The target is a thioredoxin family protein from Cohnella: MEWEGGDWERLLAELTDGDLLYVYTPLCGTCALARRMLEIAEAMMPELRIRAANLNAMPGLAQRLRIESVPCLSLPDGESGERRSLYRFGSVVELTEAIRPS

The starting binder is an antibody Fv: VH: QVQLQESGPGLVKPSQTLSLTCSFSGFPSRVEYLSFGWIRQPSGKGLEWLAHIKSKRNIYYNPSLKSRLTISKDTSKNQVSLKITSVTAADTAVYFCARINQLVKIVRSWGQGTLVTVSS VL: DIQMTQSTSSLSASVGDRVTITCRASQSVSNELNWYQQKPGKAVKLLIYWASVLLSGVPSRFSGSGSGTDYTLTISSLQQEDFATYFCQQSNSIPWTFGQGTKLEIK

The two are predicted to dock like this:
Amino acid sequence: MEWEGGDWERLLAELTDGDLLYVYTPLCGTCALARRMLEIAEAMMPELRIRAANLNAMPGLAQRLRIESVPCLSLPDGESGERRSLYRFGSVVELTEAIRPS
Amino acid sequence: QVQLQESGPGLVKPSQTLSLTCSFSGFPSRVEYLSFGWIRQPSGKGLEWLAHIKSKRNIYYNPSLKSRLTISKDTSKNQVSLKITSVTAADTAVYFCARINQLVKIVRSWGQGTLVTVSS
Amino acid sequence: DIQMTQSTSSLSASVGDRVTITCRASQSVSNELNWYQQKPGKAVKLLIYWASVLLSGVPSRFSGSGSGTDYTLTISSLQQEDFATYFCQQSNSIPWTFGQGTKLEIK
Repeated sequence: MEWEGGDWERLLAELTDGDLLYVYTPLCGTCALARRMLEIAEAMMPELRIRAANLNAMPGLAQRLRIESVPCLSLPDGESGERRSLYRFGSVVELTEAIRPS
Repeated sequence: QVQLQESGPGLVKPSQTLSLTCSFSGFPSRVEYLSFGWIRQPSGKGLEWLAHIKSKRNIYYNPSLKSRLTISKDTSKNQVSLKITSVTAADTAVYFCARINQLVKIVRSWGQGTLVTVSS
Repeated sequence: DIQMTQSTSSLSASVGDRVTITCRASQSVSNELNWYQQKPGKAVKLLIYWASVLLSGVPSRFSGSGSGTDYTLTISSLQQEDFATYFCQQSNSIPWTFGQGTKLEIK
């Protein structure tokens, strides 16, 4: 799940459009809860591919993905060539519905 | 390991429709989110991007060829297809299936290519 | 359409040489510039994207630079396996367009 190190630019080409990217920082108080919800979602949907990205180790990633705050789940969009950003982690049910294609 | 394999007719007569199919496999994620396309290379010439598709609502065509091109994706068969109508000798080329990464806007993976010759 | 020009169609070099291949766009492509390697009988390979980002698994002797309209691919010490045709490609605008290629041949 975890993306490591500062070579994140090289790793973006390895993402499939269906990969989910969870962006966090270690000092983010709400990121631990968001990570817990994502772990539950992975258990419910075993085909999910969630990569966790520590923003402190990846300078410039937020600008590239237009991430405004953490925690953030970067999702594929089935309708366009761009990705969606999810900032609200209200419940596991809401999260799994946001992940599921329509 | 992702694989892309082109299948085509080899020889097509002028004015007919050229049909190409690409079978893809080995993807660890949901194929409906994956983007695929077609690129061709006439003999001794450069590469020409033709089209790419993610979904019925996310399709891009080369404008110079748009009236003759149809790209489609069948997720149940793991296939992407291209049709080119009203072919001429100018359509003789090696045709490559490609996986497109739209996040970074690259041709991430290429098939080995299939030669299509347009001749009487 | 954005035209991509590789002014050199063929370049002769020896193993160990530093090689530079140039690519010029007819208008700015804002670093949406990719480099590919093509060898006969093999699938085309992506080397570099965003002008300078080296794909994982590509040898570090390859590098890319440039901005605006002028871009270069550099091989710092040419190896036997590097003899191939190299294409630049812009993805700033549809249609995506390629340079005509530069064939790197053994001297």

The site spans a helix around target Glu9 to Glu14, the following loop through Gly18, a patch at Arg64 to Arg66, and the Pro76 to Arg83 loop. Binder residues are marked VH or VL and numbered sequentially along each chain; unmarked residues are the target's. All structures and binding outcomes here come from prediction, not measurement.

## VH position 104

Problem: The starting design is the first template. What does VH Val104→Tyr do to a CDR-H3 position resting against Leu12?

Solution: Computed binding goes down sharply. The mutant cannot be placed reliably, so its contacts are unknown, but the ring may be too large to fit beside the helix.

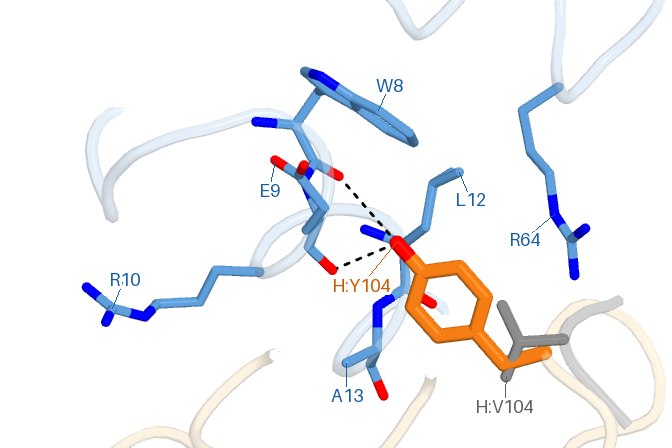
VH Val104→Tyr near Leu12 and Ala13, with the old side chain gray, the new one orange and target residues blue. Here and below, any dashes link polar atoms that lie close in one sampled model; the description keeps to bonds found in a majority of the models.

## VL position 55

Problem: How does VL Leu55→Lys fare, given that the leucine only grazes Ala13 and Glu14?

Solution: It is a poorer predicted binder, with no dependable pose. A charge may disturb local hydrophobic packing.

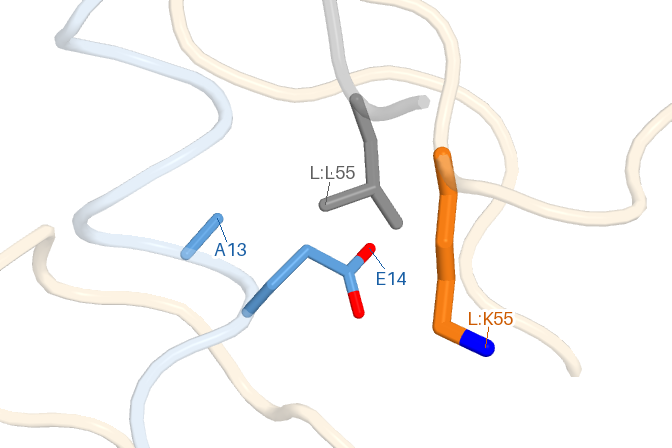
VL Leu55→Lys beside target Ala13 and Glu14.

## VL position 53

Problem: VL Val53→Ile enlarges a side chain lying against Glu9 and Arg10. What follows?

Solution: The modelled interface deteriorates. Isoleucine touches Glu9 but not Arg10, and VH Ser55 loses a hydrogen bond to Gly78. The extra carbon may alter how the binder sits.

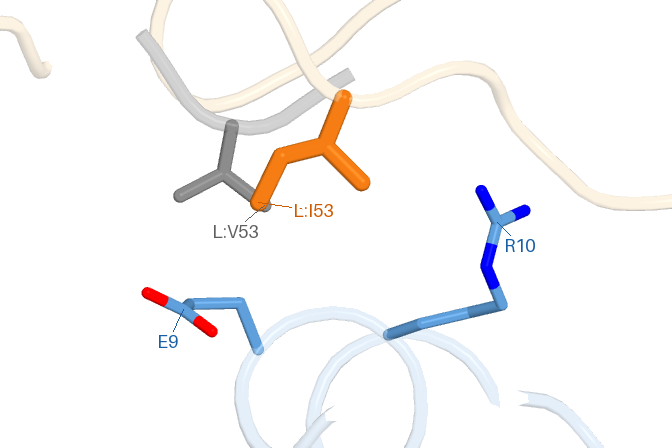
VL Val53→Ile beside target Glu9 and Arg10.

## VH positions 101 and 108

Problem: What comes of VH Asn101→Lys + VH Arg108→Gln? The asparagine hydrogen-bonds to the backbone of Leu12, Ala13 and Leu15, and the arginine forms a salt bridge with Glu14.

Solution: Computed binding holds about level, and the template stays. Lysine keeps the bonds to Ala13 and Leu15, while glutamine merely brushes Ala13. The salt bridge seems dispensable, though the mutations could offset each other.

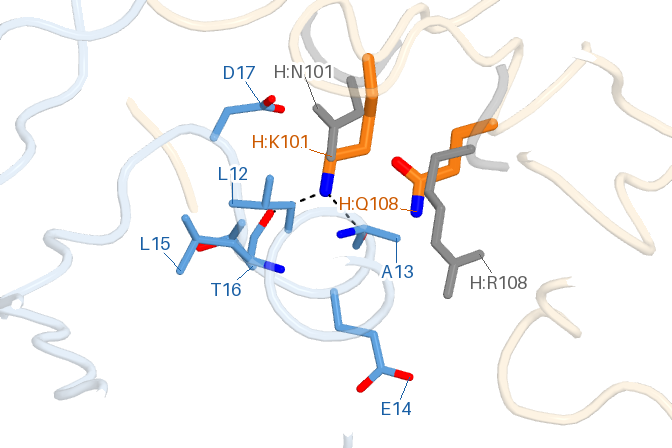
VH Asn101→Lys + VH Arg108→Gln along target Leu12 to Asp17.

## VH positions 54 and 102

Problem: VH Lys54 hydrogen-bonds to the backbone of Asp77 and Ser80, and VH Gln102 touches Gly81. What does VH Lys54→Arg + VH Gln102→Asn do?

Solution: The modelled interface improves, and this mutant becomes the template. In a shifted pose, arginine lies against Pro76 and forms a salt bridge with Asp77. Asparagine bonds to the Gly81 backbone and, through its own backbone, to Asp17. Linking the two target loops may help, but neither mutation can be credited alone.

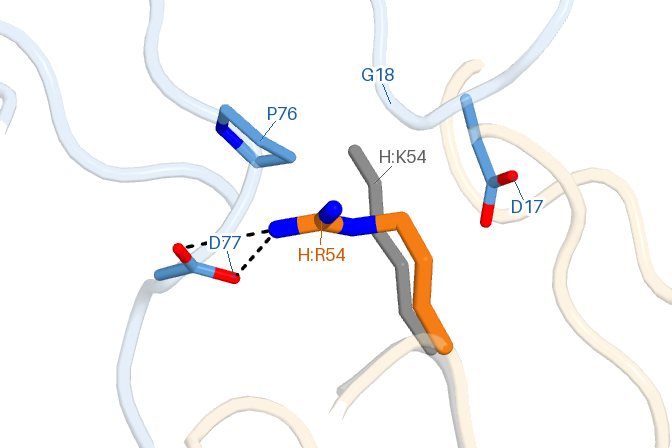
VH Lys54→Arg near target Pro76 and Asp77, with the old binder overlaid on the new pose.

## VH position 101, serine

Problem: What if VH Asn101→Ser shortens the side chain that bonds to the backbone of Leu12, Ala13 and Leu15?

Solution: Predicted binding is much the same, and the template is kept. Serine loses those bonds and only skims Asp17. A new backbone hydrogen bond from VH Leu103 to Asp17 may compensate.

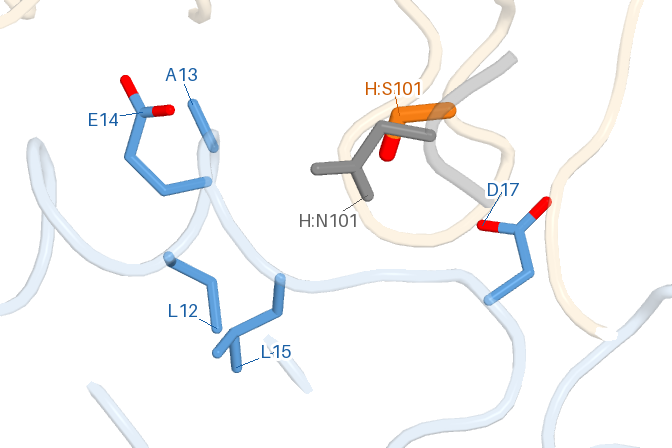
VH Asn101→Ser near target Leu12, Ala13, Leu15 and Asp17.

## VH position 54

Problem: VH Arg54→Tyr replaces the residue that touches Pro76 and pairs with Asp77. How does the interface respond?

Solution: Computed binding goes up, and tyrosine joins the template. It lies against Asp17, Gly18 and Pro76, while VL Trp50 gains contact with Leu65. A flat ring probably suits this glycine and proline surface better than a flexible, charged chain.

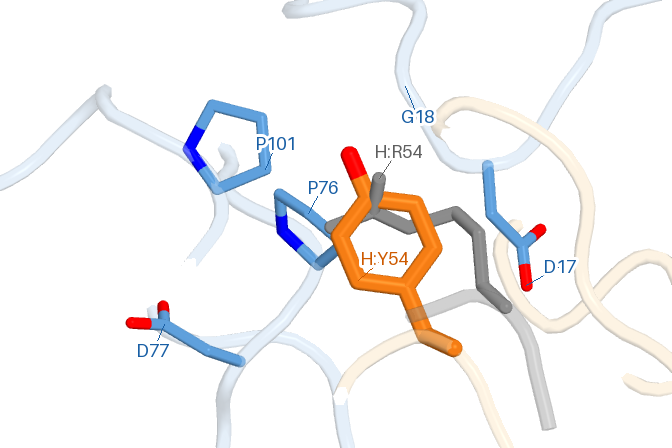
VH Arg54→Tyr among target Asp17, Gly18, Pro76 and Asp77.

## VL position 49

Problem: What is the effect of VL Tyr49→Gln? This framework tyrosine rests on Ala13 and hydrogen-bonds to the backbone of Glu9 and Arg10.

Solution: The mutant is expected to be a much weaker binder. Glutamine hardly reaches Glu9. It is polar too, but apparently cannot replace the ring's reach and packing against the helix.

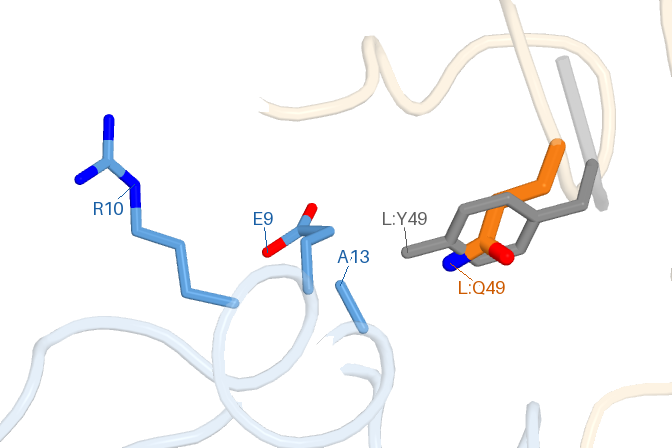
VL Tyr49→Gln beside target Glu9, Arg10 and Ala13.

## VH position 60

Problem: VH Tyr60 bonds to the Gly78 backbone and touches Ser80 and Gly81. What does VH Tyr60→Arg change?

Solution: Computed binding scarcely moves, so tyrosine stays. Arginine still touches Ser80 and Gly81, bonds to the Ser80 backbone instead, and adds a salt bridge with Glu82. VL Ile94 loses contact with Gly81, and the gains and losses may cancel.

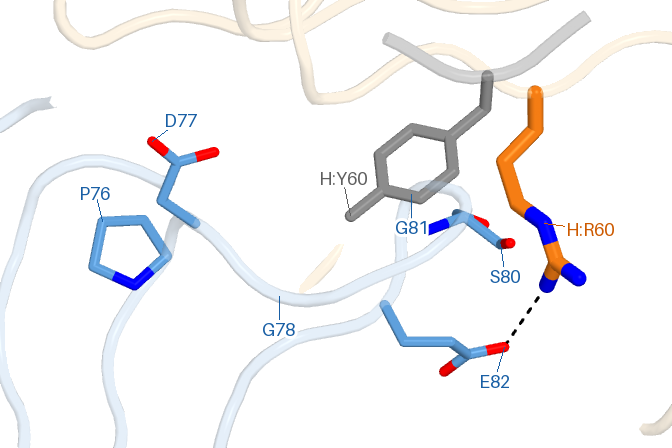
VH Tyr60→Arg near target Gly78, Ser80, Gly81 and Glu82.

## VH positions 55 and 100

Problem: How does VH Ser55→Thr + VH Ile100→Lys fare, where the serine grazes Ser102 and the isoleucine grazes Asp17?

Solution: It is a comparable predicted binder and is not carried forward. Threonine skims Asp77, Pro101 and Ser102, and lysine skims Asp17 and Gly81. Both remain marginal, which may be why the pair is tolerated.

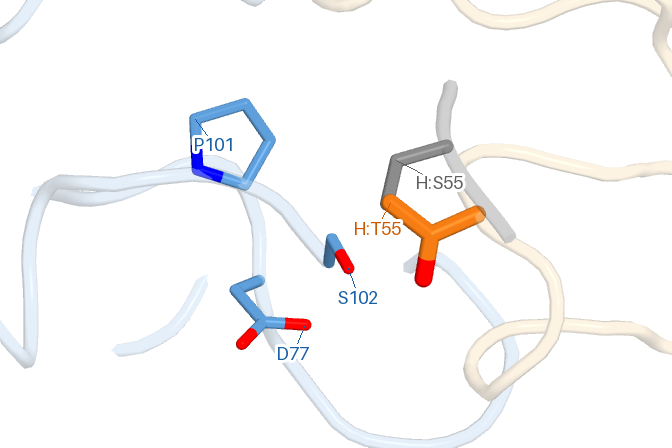
VH Ser55→Thr near target Asp77, Pro101 and Ser102.

## VH position 105

Problem: VH Lys105 forms a salt bridge with Glu82. What happens with VH Lys105→Asn?

Solution: The modelled interface deteriorates badly. Asparagine makes only faint contact with Arg64, while VH Tyr54 loses Pro76 and VH Tyr60 loses its bond to Gly78. The long, positive side chain probably helps secure that whole target loop.

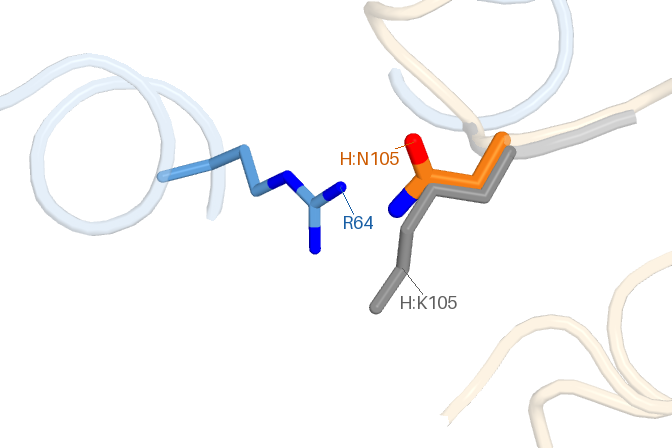
VH Lys105→Asn near target Arg64, with the old binder overlaid on the new pose.

## VH position 101, glutamine

Problem: VH Asn101→Gln moves the amide that bonds to Leu12, Ala13 and Leu15 one carbon outward. What results?

Solution: Computed binding goes down. Glutamine keeps the bonds to Leu12 and Leu15 and touches Ala13, but the pose shifts, breaking hydrogen bonds from VH Tyr33 to Gly18 and VH Ser35 to Asp17. Seating the longer amide may displace its neighbours.

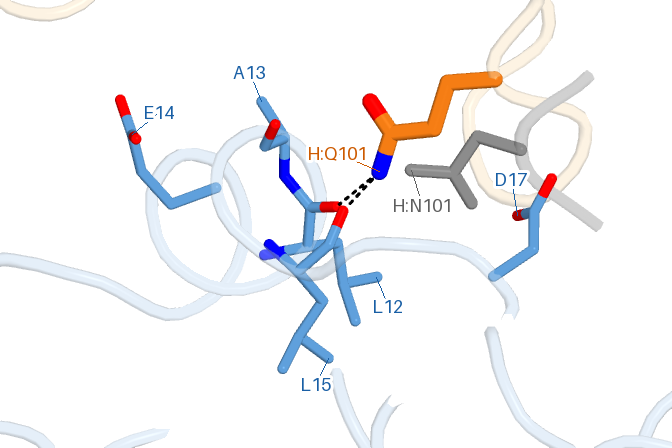
VH Asn101→Gln near target Leu12, Ala13 and Leu15.

## VL position 31

Problem: What does VL Asn31→Asp do at a position just within reach of Arg64?

Solution: This mutant is expected to be a stronger binder and becomes the template. Aspartate still only brushes Arg64, and some packing is lost elsewhere, so the contacts do not explain the gain. Longer-range attraction to Arg64 is one possibility.

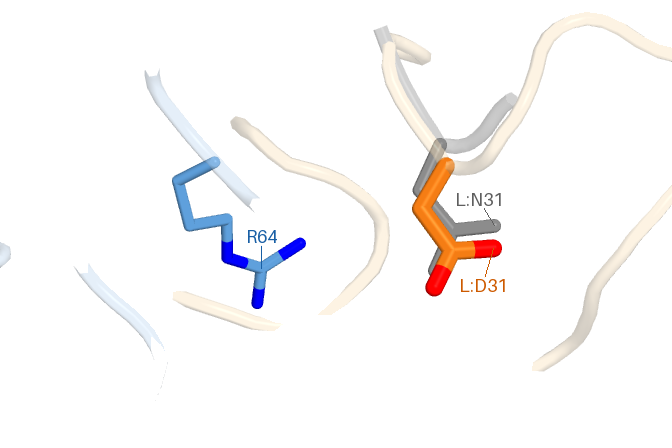
VL Asn31→Asp beside target Arg64.

## VL positions 32 and 55

Problem: VL Glu32 forms a salt bridge with Arg66, and VL Leu55 grazes Ala13 and Glu14. What follows from VL Glu32→Lys + VL Leu55→Ile?

Solution: Predicted binding is about unchanged, and the template stands. Isoleucine keeps the same light contacts. Lysine sits near the like charge of Arg66 but bonds to the Arg64 backbone, perhaps offsetting the repulsion.

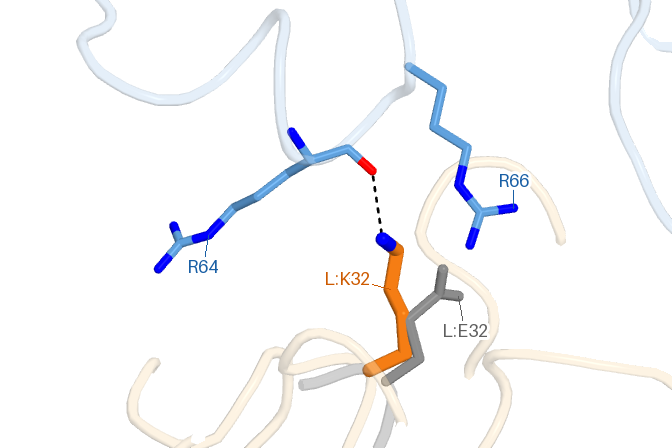
VL Glu32→Lys beside target Arg64 and Arg66.

## VH position 108

Problem: How does VH Arg108→His fare, when the arginine pairs with Glu14 and bonds to the Ala13 backbone?

Solution: Computed binding stays roughly level, and arginine is retained. Histidine scarcely meets either residue, while VH Arg99 gains a bond to the Leu15 backbone. As with glutamine here, losing the salt bridge appears to cost little.

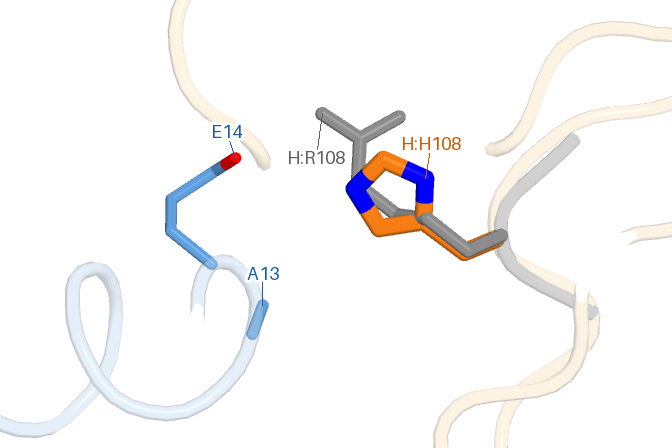
VH Arg108→His beside target Ala13 and Glu14.

## VH position 101, tyrosine

Problem: What if VH Asn101→Tyr puts a ring where the amide bonds to Leu12, Ala13 and Leu15?

Solution: The result is a far poorer predicted binder. Tyrosine lies along Ala13 to Thr16 without those bonds, the pose shifts, and VH Tyr33 loses its bonds to Asp17 and Glu47. Since serine and, in a double mutant, flexible lysine are tolerated, rigid bulk is the likelier cause.

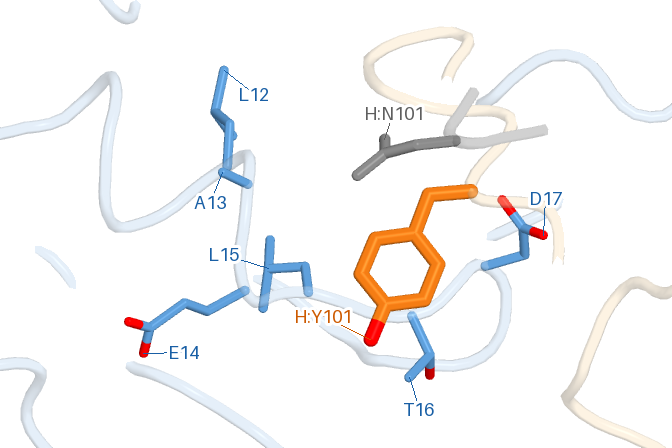
VH Asn101→Tyr along target Leu12 to Asp17.

## What the predictions favor

The best design carries VH Lys54→Tyr + VH Gln102→Asn + VL Asn31→Asp. It is a far better predicted binder than the start, with a confidently modelled interface.

Its sequence is: VH: QVQLQESGPGLVKPSQTLSLTCSFSGFPSRVEYLSFGWIRQPSGKGLEWLAHIYSKRNIYYNPSLKSRLTISKDTSKNQVSLKITSVTAADTAVYFCARINNLVKIVRSWGQGTLVTVSS VL: DIQMTQSTSSLSASVGDRVTITCRASQSVSDELNWYQQKPGKAVKLLIYWASVLLSGVPSRFSGSGSGTDYTLTISSLQQEDFATYFCQQSNSIPWTFGQGTKLEIK

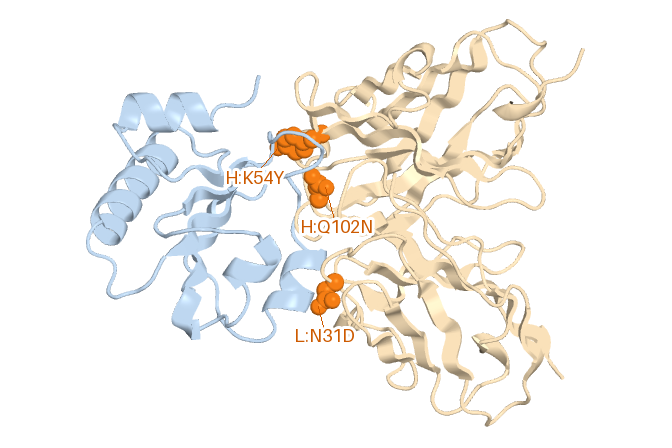
The final complex, with the target pale blue, the binder pale orange and side chains that differ from the start as orange spheres.

Against the target helix, the predictions favor tyrosine at VL 49 and compact valines at VH 104 and VL 53. Across the loops, they favor an aromatic ring at VH 54 over Gly18 and Pro76, and lysine at VH 105 for Glu82. Asparagine at VH 102 links those loops, though its separate contribution is untested. Near Arg64, an acidic VL 31 is preferred.

VH 101 accepts small polar residues, and apparently lysine, while glutamine and especially tyrosine shift the pose and lower computed binding. VH 60 and VH 108 are more forgiving, and a salt bridge gained or lost there makes little predicted difference. The other changes to avoid are added bulk at VH 104 or VL 53, lysine at VL 55, and trading VL Tyr49 or VH Lys105 for a shorter amide.